Walking through mutations in a minibinder against an ABM domain-containing protein

The target is an ABM domain-containing protein from Actinomycetota, possibly one domain of a longer chain.

Target sequence: MPVVVVATMTAKPESVDLVRDACTQAIEAVHGEPGCQLYALHEADRTFVFVEQWADADALQTHSTAPAIGTLFGTIGEHLDGAPDIKMLAPVVAGDPAKGQLRP

The binder is a minibinder of 81 residues.

Starting binder sequence: MRSRRRVRRELRRIFRERGLSREERESVRLYYRGFRRAMRGLSPEEADRRFLRMLRGIPPEGFIIQLIDEFFKEIAEYKRR

Here is the predicted structure of the unmutated complex.
Amino acid sequence: MPVVVVATMTAKPESVDLVRDACTQAIEAVHGEPGCQLYALHEADRTFVFVEQWADADALQTHSTAPAIGTLFGTIGEHLDGAPDIKMLAPVVAGDPAKGQLRP
Amino acid sequence: MRSRRRVRRELRRIFRERGLSREERESVRLYYRGFRRAMRGLSPEEADRRFLRMLRGIPPEGFIIQLIDEFFKEIAEYKRR
Repeated sequence: MPVVVVATMTAKPESVDLVRDACTQAIEAVHGEPGCQLYALHEADRTFVFVEQWADADALQTHSTAPAIGTLFGTIGEHLDGAPDIKMLAPVVAGDPAKGQLRP
Repeated sequence: MRSRRRVRRELRRIFRERGLSREERESVRLYYRGFRRAMRGLSPEEADRRFLRMLRGIPPEGFIIQLIDEFFKEIAEYKRR
């Protein structure tokens, strides 16, 4: 069963570029992880949002221990306003499947 | 230097007690480095004590996921004045 993750982070004003760079550097490695179906970064002002899809809970569990995510979170920890908001979600596929899910 | 040896010994003990995989151990080390940077206003001994206390308080199930949550919470609380 696929798992969708939405992770929202707010960078400190002085750290927006640093956080963007660190997030961007993580992407290539994460796309190579087993079961990664989507890992996409979005930005508005100081807010960064990863929208993700993993093949199953085991793939997401493995991702949590991957070097890329430890490097990312270890690097940006001091540069965020507060903690990330991480939501783990089940897809609810409705309507046109091409529009009603992130990845098949 | 003496603080680094003590914290390394305590980390190895936690790793064994919790049965952490090689990948999980590396994750903890990455979070430790980030924690020390975020807490550089504290003495090394105090920063290390806080990190170890945080690790020992995490329940065994979902250890790395909970570490992520606690890591950011500790940093946010420290930076709040």

Everything below, structures and outcomes alike, comes from computational prediction; no binding has been measured in an assay.

The first variant carries F72Y, on helix 4 of the binder. After F72Y, the predicted affinity for the target is much lower. In the starting design, F72 packs against the target's F73, G77, L80, A83 and P84, a largely nonpolar surface. With tyrosine, the model no longer settles on a trustworthy arrangement, so no new contacts can be read. The likely reason is the added hydroxyl, a polar group where the surroundings are mostly greasy. F72 stays.

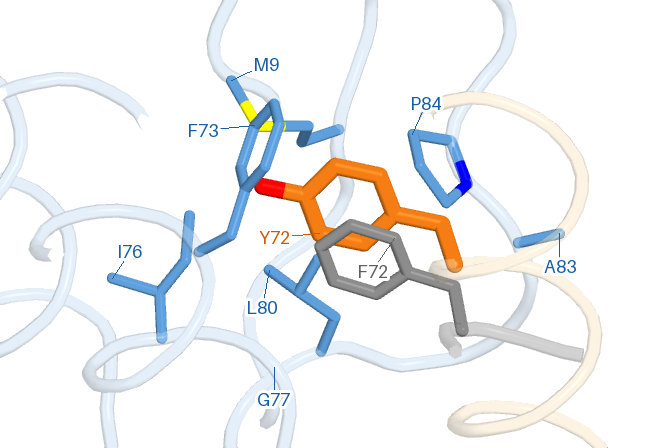
Close-up of F72Y, with the old side chain in gray, the new one in orange and the target's M9, F73, I76, G77, L80, A83 and P84 in blue. Dashes in these pictures mark polar contacts in a single prediction; the description keeps to bonds found in a majority of the models.

Next comes I64L, also on helix 4. Owing to I64L, the complex is predicted to weaken. The binder's I64 touches the target's S64 and T65; L64 keeps T65 but loses S64. Leucine is as large and as nonpolar as isoleucine, so the difference probably lies in shape, with the rearranged side chain covering less of the target. The working design keeps I64.

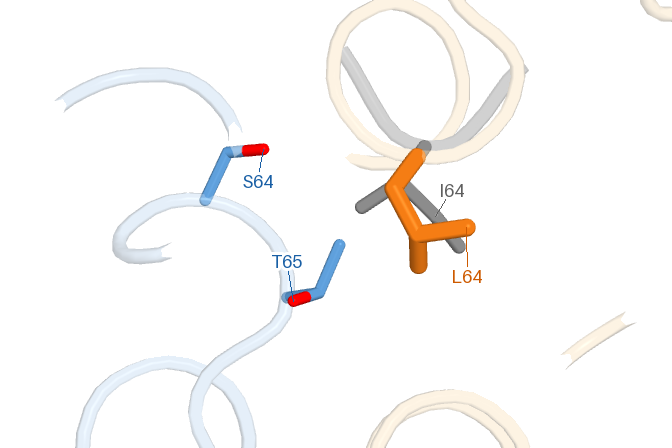
Close-up of I64L beside the target's S64 and T65.

The third variant tests A38L, on helix 2. The predicted effect of A38L on binding is strongly detrimental. A38 is a small residue resting against the target's E78, and once leucine replaces it the model loses any dependable pose. A plausible reading is that the space here suits a small side chain and leucine is too bulky for it. A38 is retained.

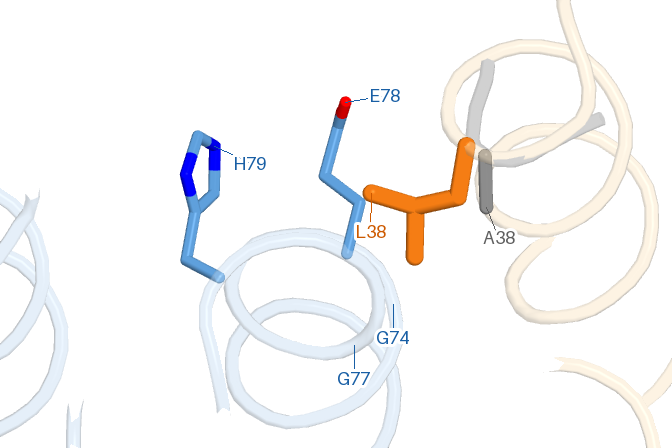
Close-up of A38L, laid onto the earlier design's pose, with the target's G74, G77, E78 and H79.

R40W changes a loop residue that follows helix 2. If R40W is introduced into the binder, binding to the target is predicted to weaken. R40 forms a salt bridge with the target's E78, positive charge against negative. W40 makes no lasting contact with the target at all. Tryptophan is large but uncharged, so it cannot replace that ionic pairing, which probably accounts for the loss. The arginine remains.

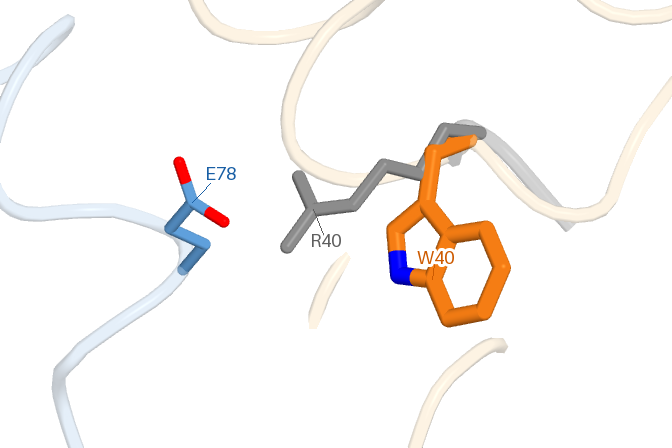
Close-up of R40W near the target's E78.

Y31E returns to helix 2. The predicted verdict on Y31E is greatly reduced binding. Y31 lays its aromatic ring against the target's G70 and F73. With glutamate there, no reliable placement of the binder emerges. A negatively charged side chain is a poor partner for a phenylalanine, which likely explains much of the drop. The mutation is not carried forward.

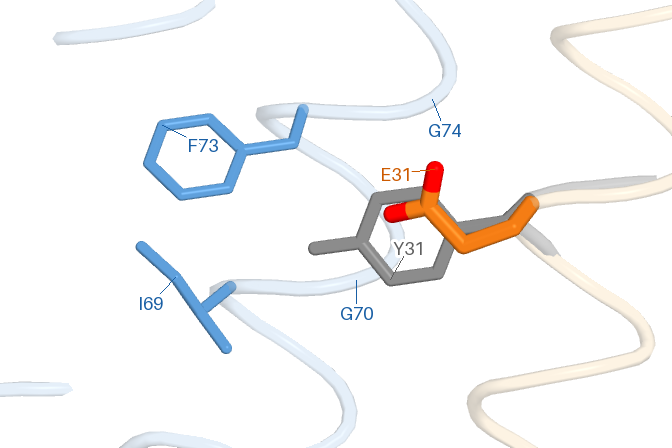
Close-up of Y31E, laid onto the earlier design's pose, with the target's I69, G70, F73 and G74.

F71M sits on helix 4, next door to F72. If F71M is tested, it should come out far behind the working design, according to the prediction. F71 packs on the target's F73 and G77, and the methionine version has no trustworthy pose. Methionine is nonpolar too, so greasiness alone does not seem to be enough; the flat aromatic ring, facing another aromatic residue, may be what matters. F71 stays in place.

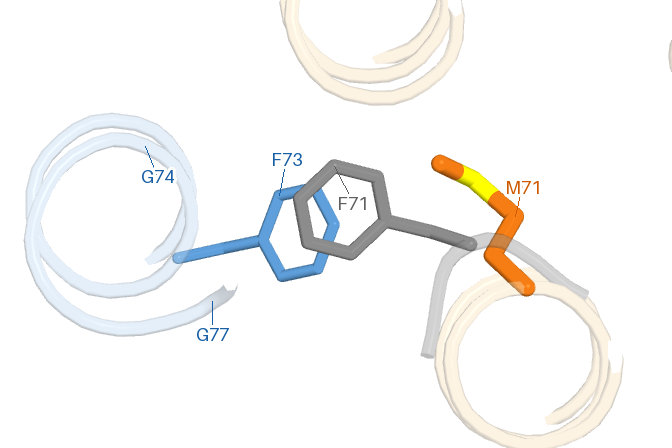
Close-up of F71M with the target's F73, G74 and G77.

E24R reverses a charge on helix 2. After E24R, the predicted affinity for the target is much lower. E24 rests against the target's T65, and with arginine the pose can no longer be relied on. Arginine is both longer than glutamate and opposite in charge. The contacts do not show which of the two does the harm. The working design keeps E24.

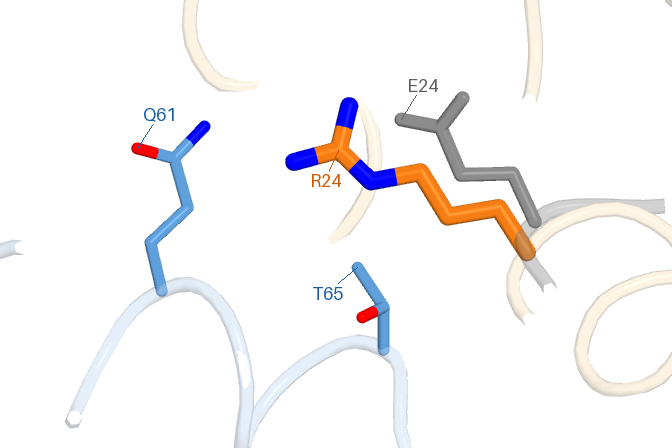
Close-up of E24R with the target's Q61 and T65.

Position 31 comes up again, this time as Y31M. Owing to Y31M, the predicted complex weakens greatly. The tyrosine's contacts with the target's G70 and F73 are once more the ones at stake, and once more the model finds no dependable arrangement. Methionine has no charge to blame, so the shared feature of the glutamate and methionine variants is the missing aromatic ring, probably the important part of Y31. The tyrosine is kept.

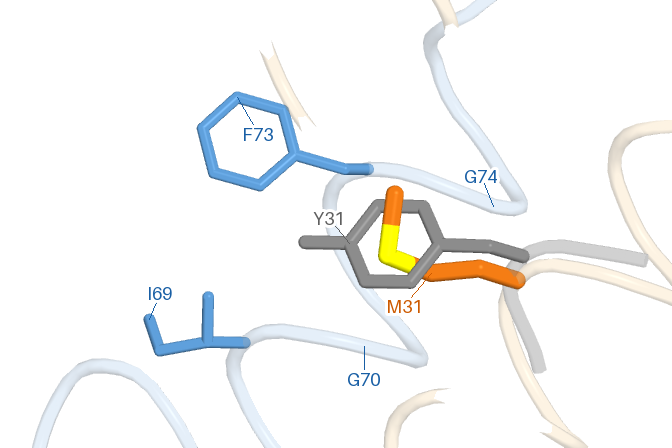
Close-up of Y31M with the target's I69, G70, F73 and G74.

K79L lies near the end of helix 4. The predicted effect of K79L on binding is favorable. K79 packs on the target's E78 but also sits close to the target's K12, and two positive charges repel. L79 still packs on E78 and brings no charge near K12. Relief of that repulsion is the simplest explanation. K79L is carried forward, and the working design now contains it.

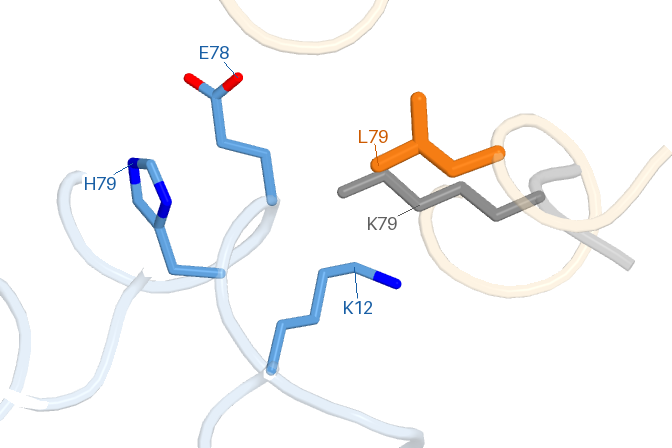
Close-up of K79L with the target's K12, E78 and H79.

E23D shortens an acidic side chain on helix 2. If E23D is introduced into the binder, binding to the target is predicted to stay about the same. Both E23 and D23 make only a fleeting contact with the target's T65. The negative charge is preserved and little contact is at risk, so a flat result is unsurprising. The working design does not change.

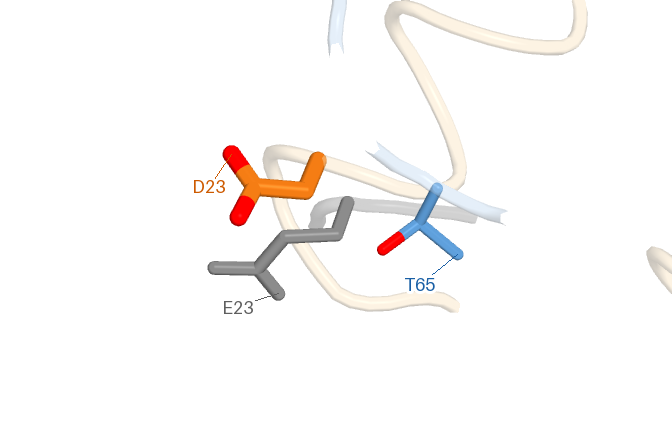
Close-up of E23D near the target's T65.

I64F revisits position 64 with an aromatic side chain. The predicted verdict on I64F is improved binding. F64 packs on the target's S64 and T65, just as I64 does, so the direct partners are unchanged. Elsewhere, E24 now settles on T65, L30 on P67 and I65 on S64. A larger nonpolar surface at 64 may help the neighborhood close up. I64F joins K79L in the working design.

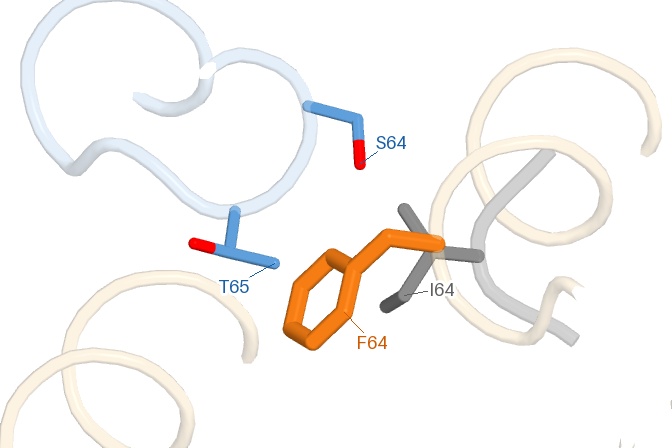
Close-up of I64F with the target's S64 and T65.

F71W swaps one aromatic residue for a larger one. If F71W is tested, it should come out behind the working design, by the model's estimate. In the current pose F71 packs on the target's F73 and G74; W71 touches both and adds G77. The cost appears nearby, where F72 loses I76 and I75 loses G77. Tryptophan's extra bulk probably displaces its neighbors. F71 remains.

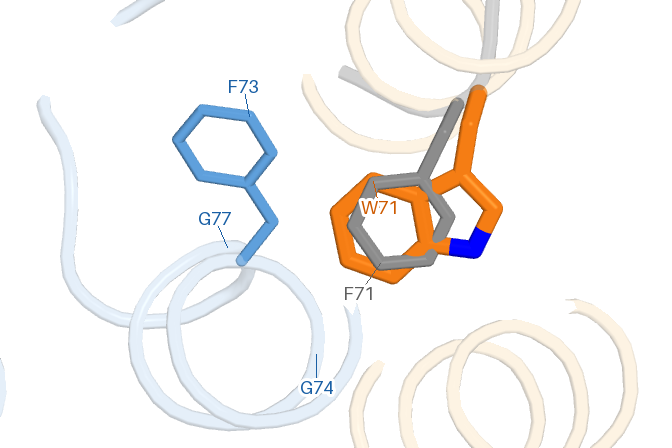
Close-up of F71W with the target's F73, G74 and G77.

F64D puts an acid where the new phenylalanine sits. After F64D, the predicted affinity for the target is far lower. F64's packing on the target's S64 and T65 gives way to a model with no dependable pose. Aspartate is small and charged, so it offers little of the nonpolar surface that phenylalanine supplies. F64 is retained.

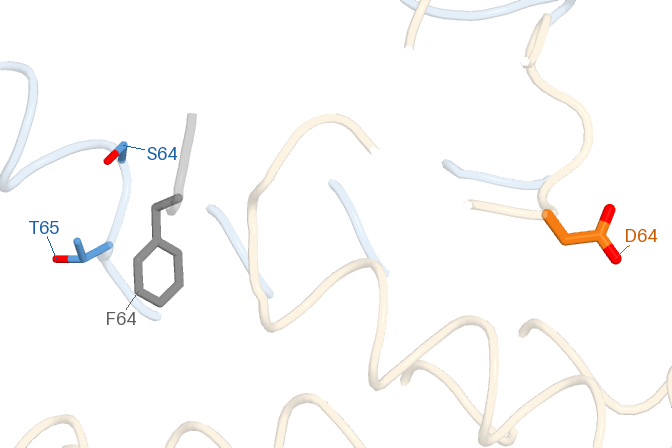
Close-up of F64D, laid onto the earlier design's pose, with the target's S64 and T65.

E23D is tried again, now in a background that includes K79L and I64F. Owing to E23D, the predicted complex stays intact, much as before. E23 brushes the target's T65 and P67, while D23 packs more firmly on P67, and the side chain of S27 gains a hydrogen bond to the backbone of A66. These gains bring no predicted benefit, and the contacts do not say why. E23 stays.

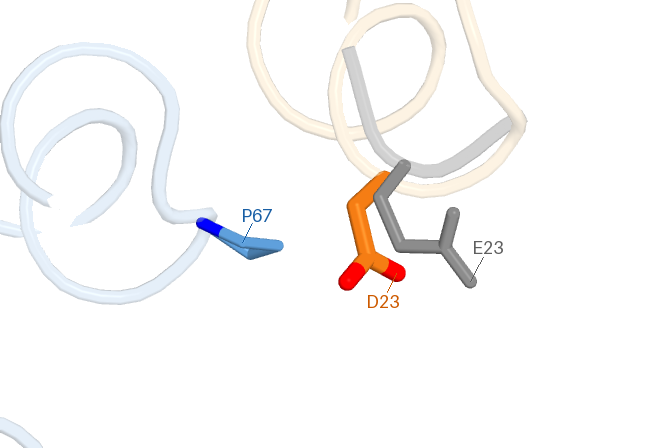
Close-up of E23D near the target's P67.

L30G strips the side chain from a helix 2 residue. The predicted effect of L30G on binding is favorable. That is surprising on paper: L30 packs on the target's P67 and G70, whereas G30 only grazes G70, T71 and G74. F64 and I65 also lose S64, and I65 loses M88. In return, S27 hydrogen-bonds to the backbone of A66 and I75 reaches E78. Removing bulk may let the helix sit differently, but the contacts alone do not settle it. L30G is carried forward with K79L and I64F.

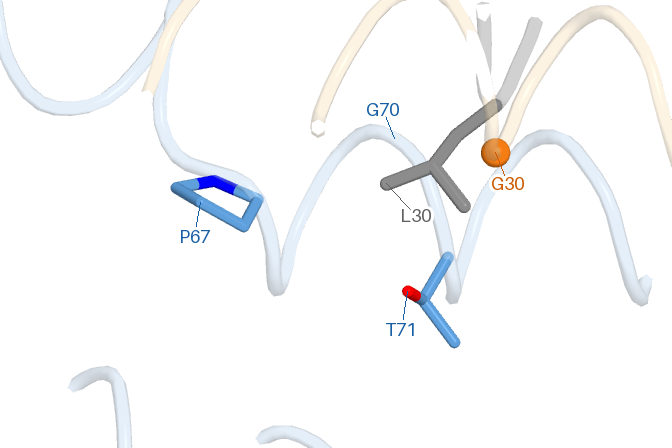
Close-up of L30G with the target's P67, G70 and T71.

E26L replaces a charged helix 2 residue with a nonpolar one. If E26L is introduced into the binder, binding to the target is predicted to stay about the same. E26 and L26 both pack on the target's P67. The charge apparently contributes little here, since losing it changes nothing noticeable. The working design keeps E26.

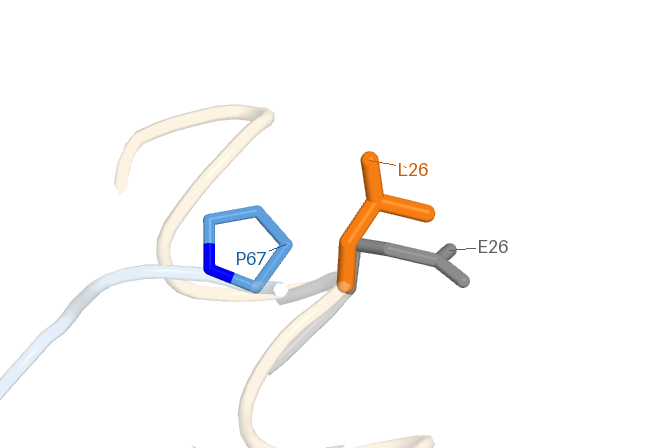
Close-up of E26L near the target's P67.

F64E offers position 64 a longer acid than aspartate. The predicted verdict on F64E is reduced binding. F64 packs on the target's T65; E64 touches Q61, S64 and T65 and hydrogen-bonds to Q61. S27 and I65 pick up contacts too, while I75 loses G77. More contacts, then, but a weaker prediction, perhaps because a charged group pays a price for being buried. F64 is kept.

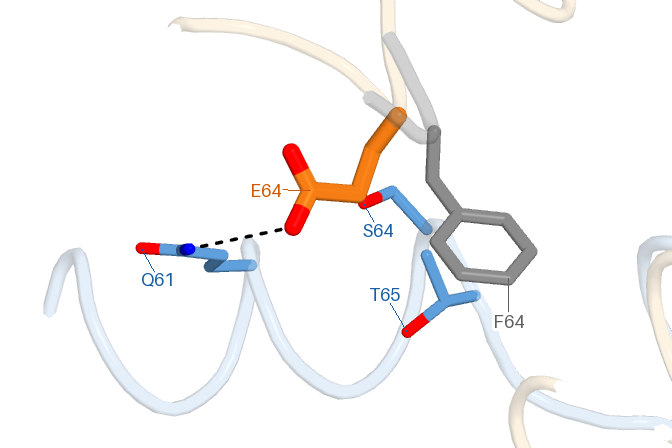
Close-up of F64E with the target's Q61, S64 and T65.

A38Q places a longer polar side chain on helix 2. If A38Q is tested, it should come out far behind the working design, the model suggests. A38 packs on the target's E78, and with glutamine no reliable pose is found. Glutamine and leucine differ in polarity but are both much larger than alanine, so size is the likelier problem. A38 stays.

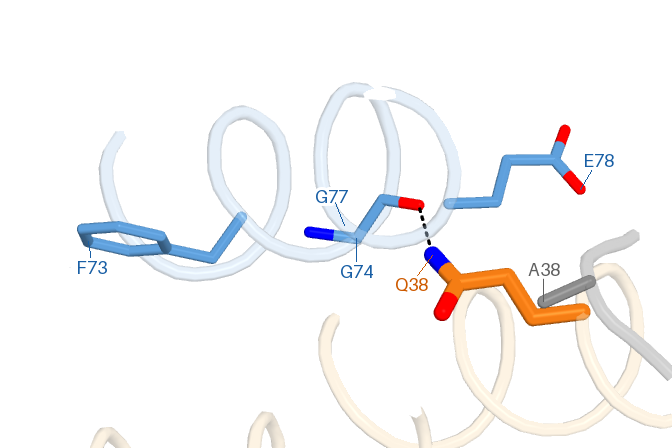
Close-up of A38Q with the target's F73, G74, G77 and E78.

The best design overall is therefore the starting binder with K79L + I64F + L30G, predicted to bind far better than the original.

Final binder sequence: MRSRRRVRRELRRIFRERGLSREERESVRGYYRGFRRAMRGLSPEEADRRFLRMLRGIPPEGFFIQLIDEFFKEIAEYLRR

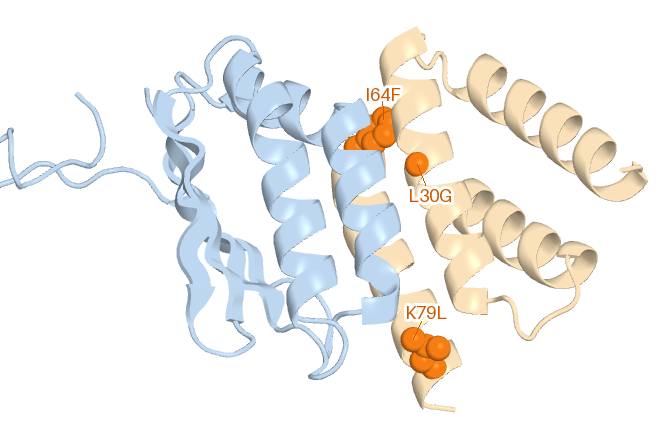
The whole final complex, with the target in pale blue, the binder in pale orange and the side chains that differ from the start as orange spheres.

What does this target want from a binder? The predictions favor an aromatic core built around the target's F73. Y31, F71 and F72 all pack there, and every replacement tried at them is predicted to be worse. Position 72 wants phenylalanine without a hydroxyl, position 71 an aromatic ring no larger than phenylalanine, and position 31 a tyrosine rather than an acid or a flexible nonpolar chain.

Near the target's T65, position 64 does best with phenylalanine. Isoleucine is second to it, leucine falls behind isoleucine, and acids are poor choices even when they gain contacts. E24 is best left alone, at least as far as arginine is concerned.

Around the target's E78, the predictions favor a positive charge at position 40 and a small alanine at 38. R37 also forms a salt bridge with E78, though no variant tests it. At position 79, close to the target's K12, a neutral leucine is preferred to lysine.

Some positions are forgiving: 23 accepts either acid, and 26 accepts glutamate or leucine. Glycine at 30 is favored over leucine, but for reasons the contacts leave open, so it is a weak basis for a general rule. The broader lesson is that counting contacts is not enough; fit, charge and the effect on neighboring residues matter as well.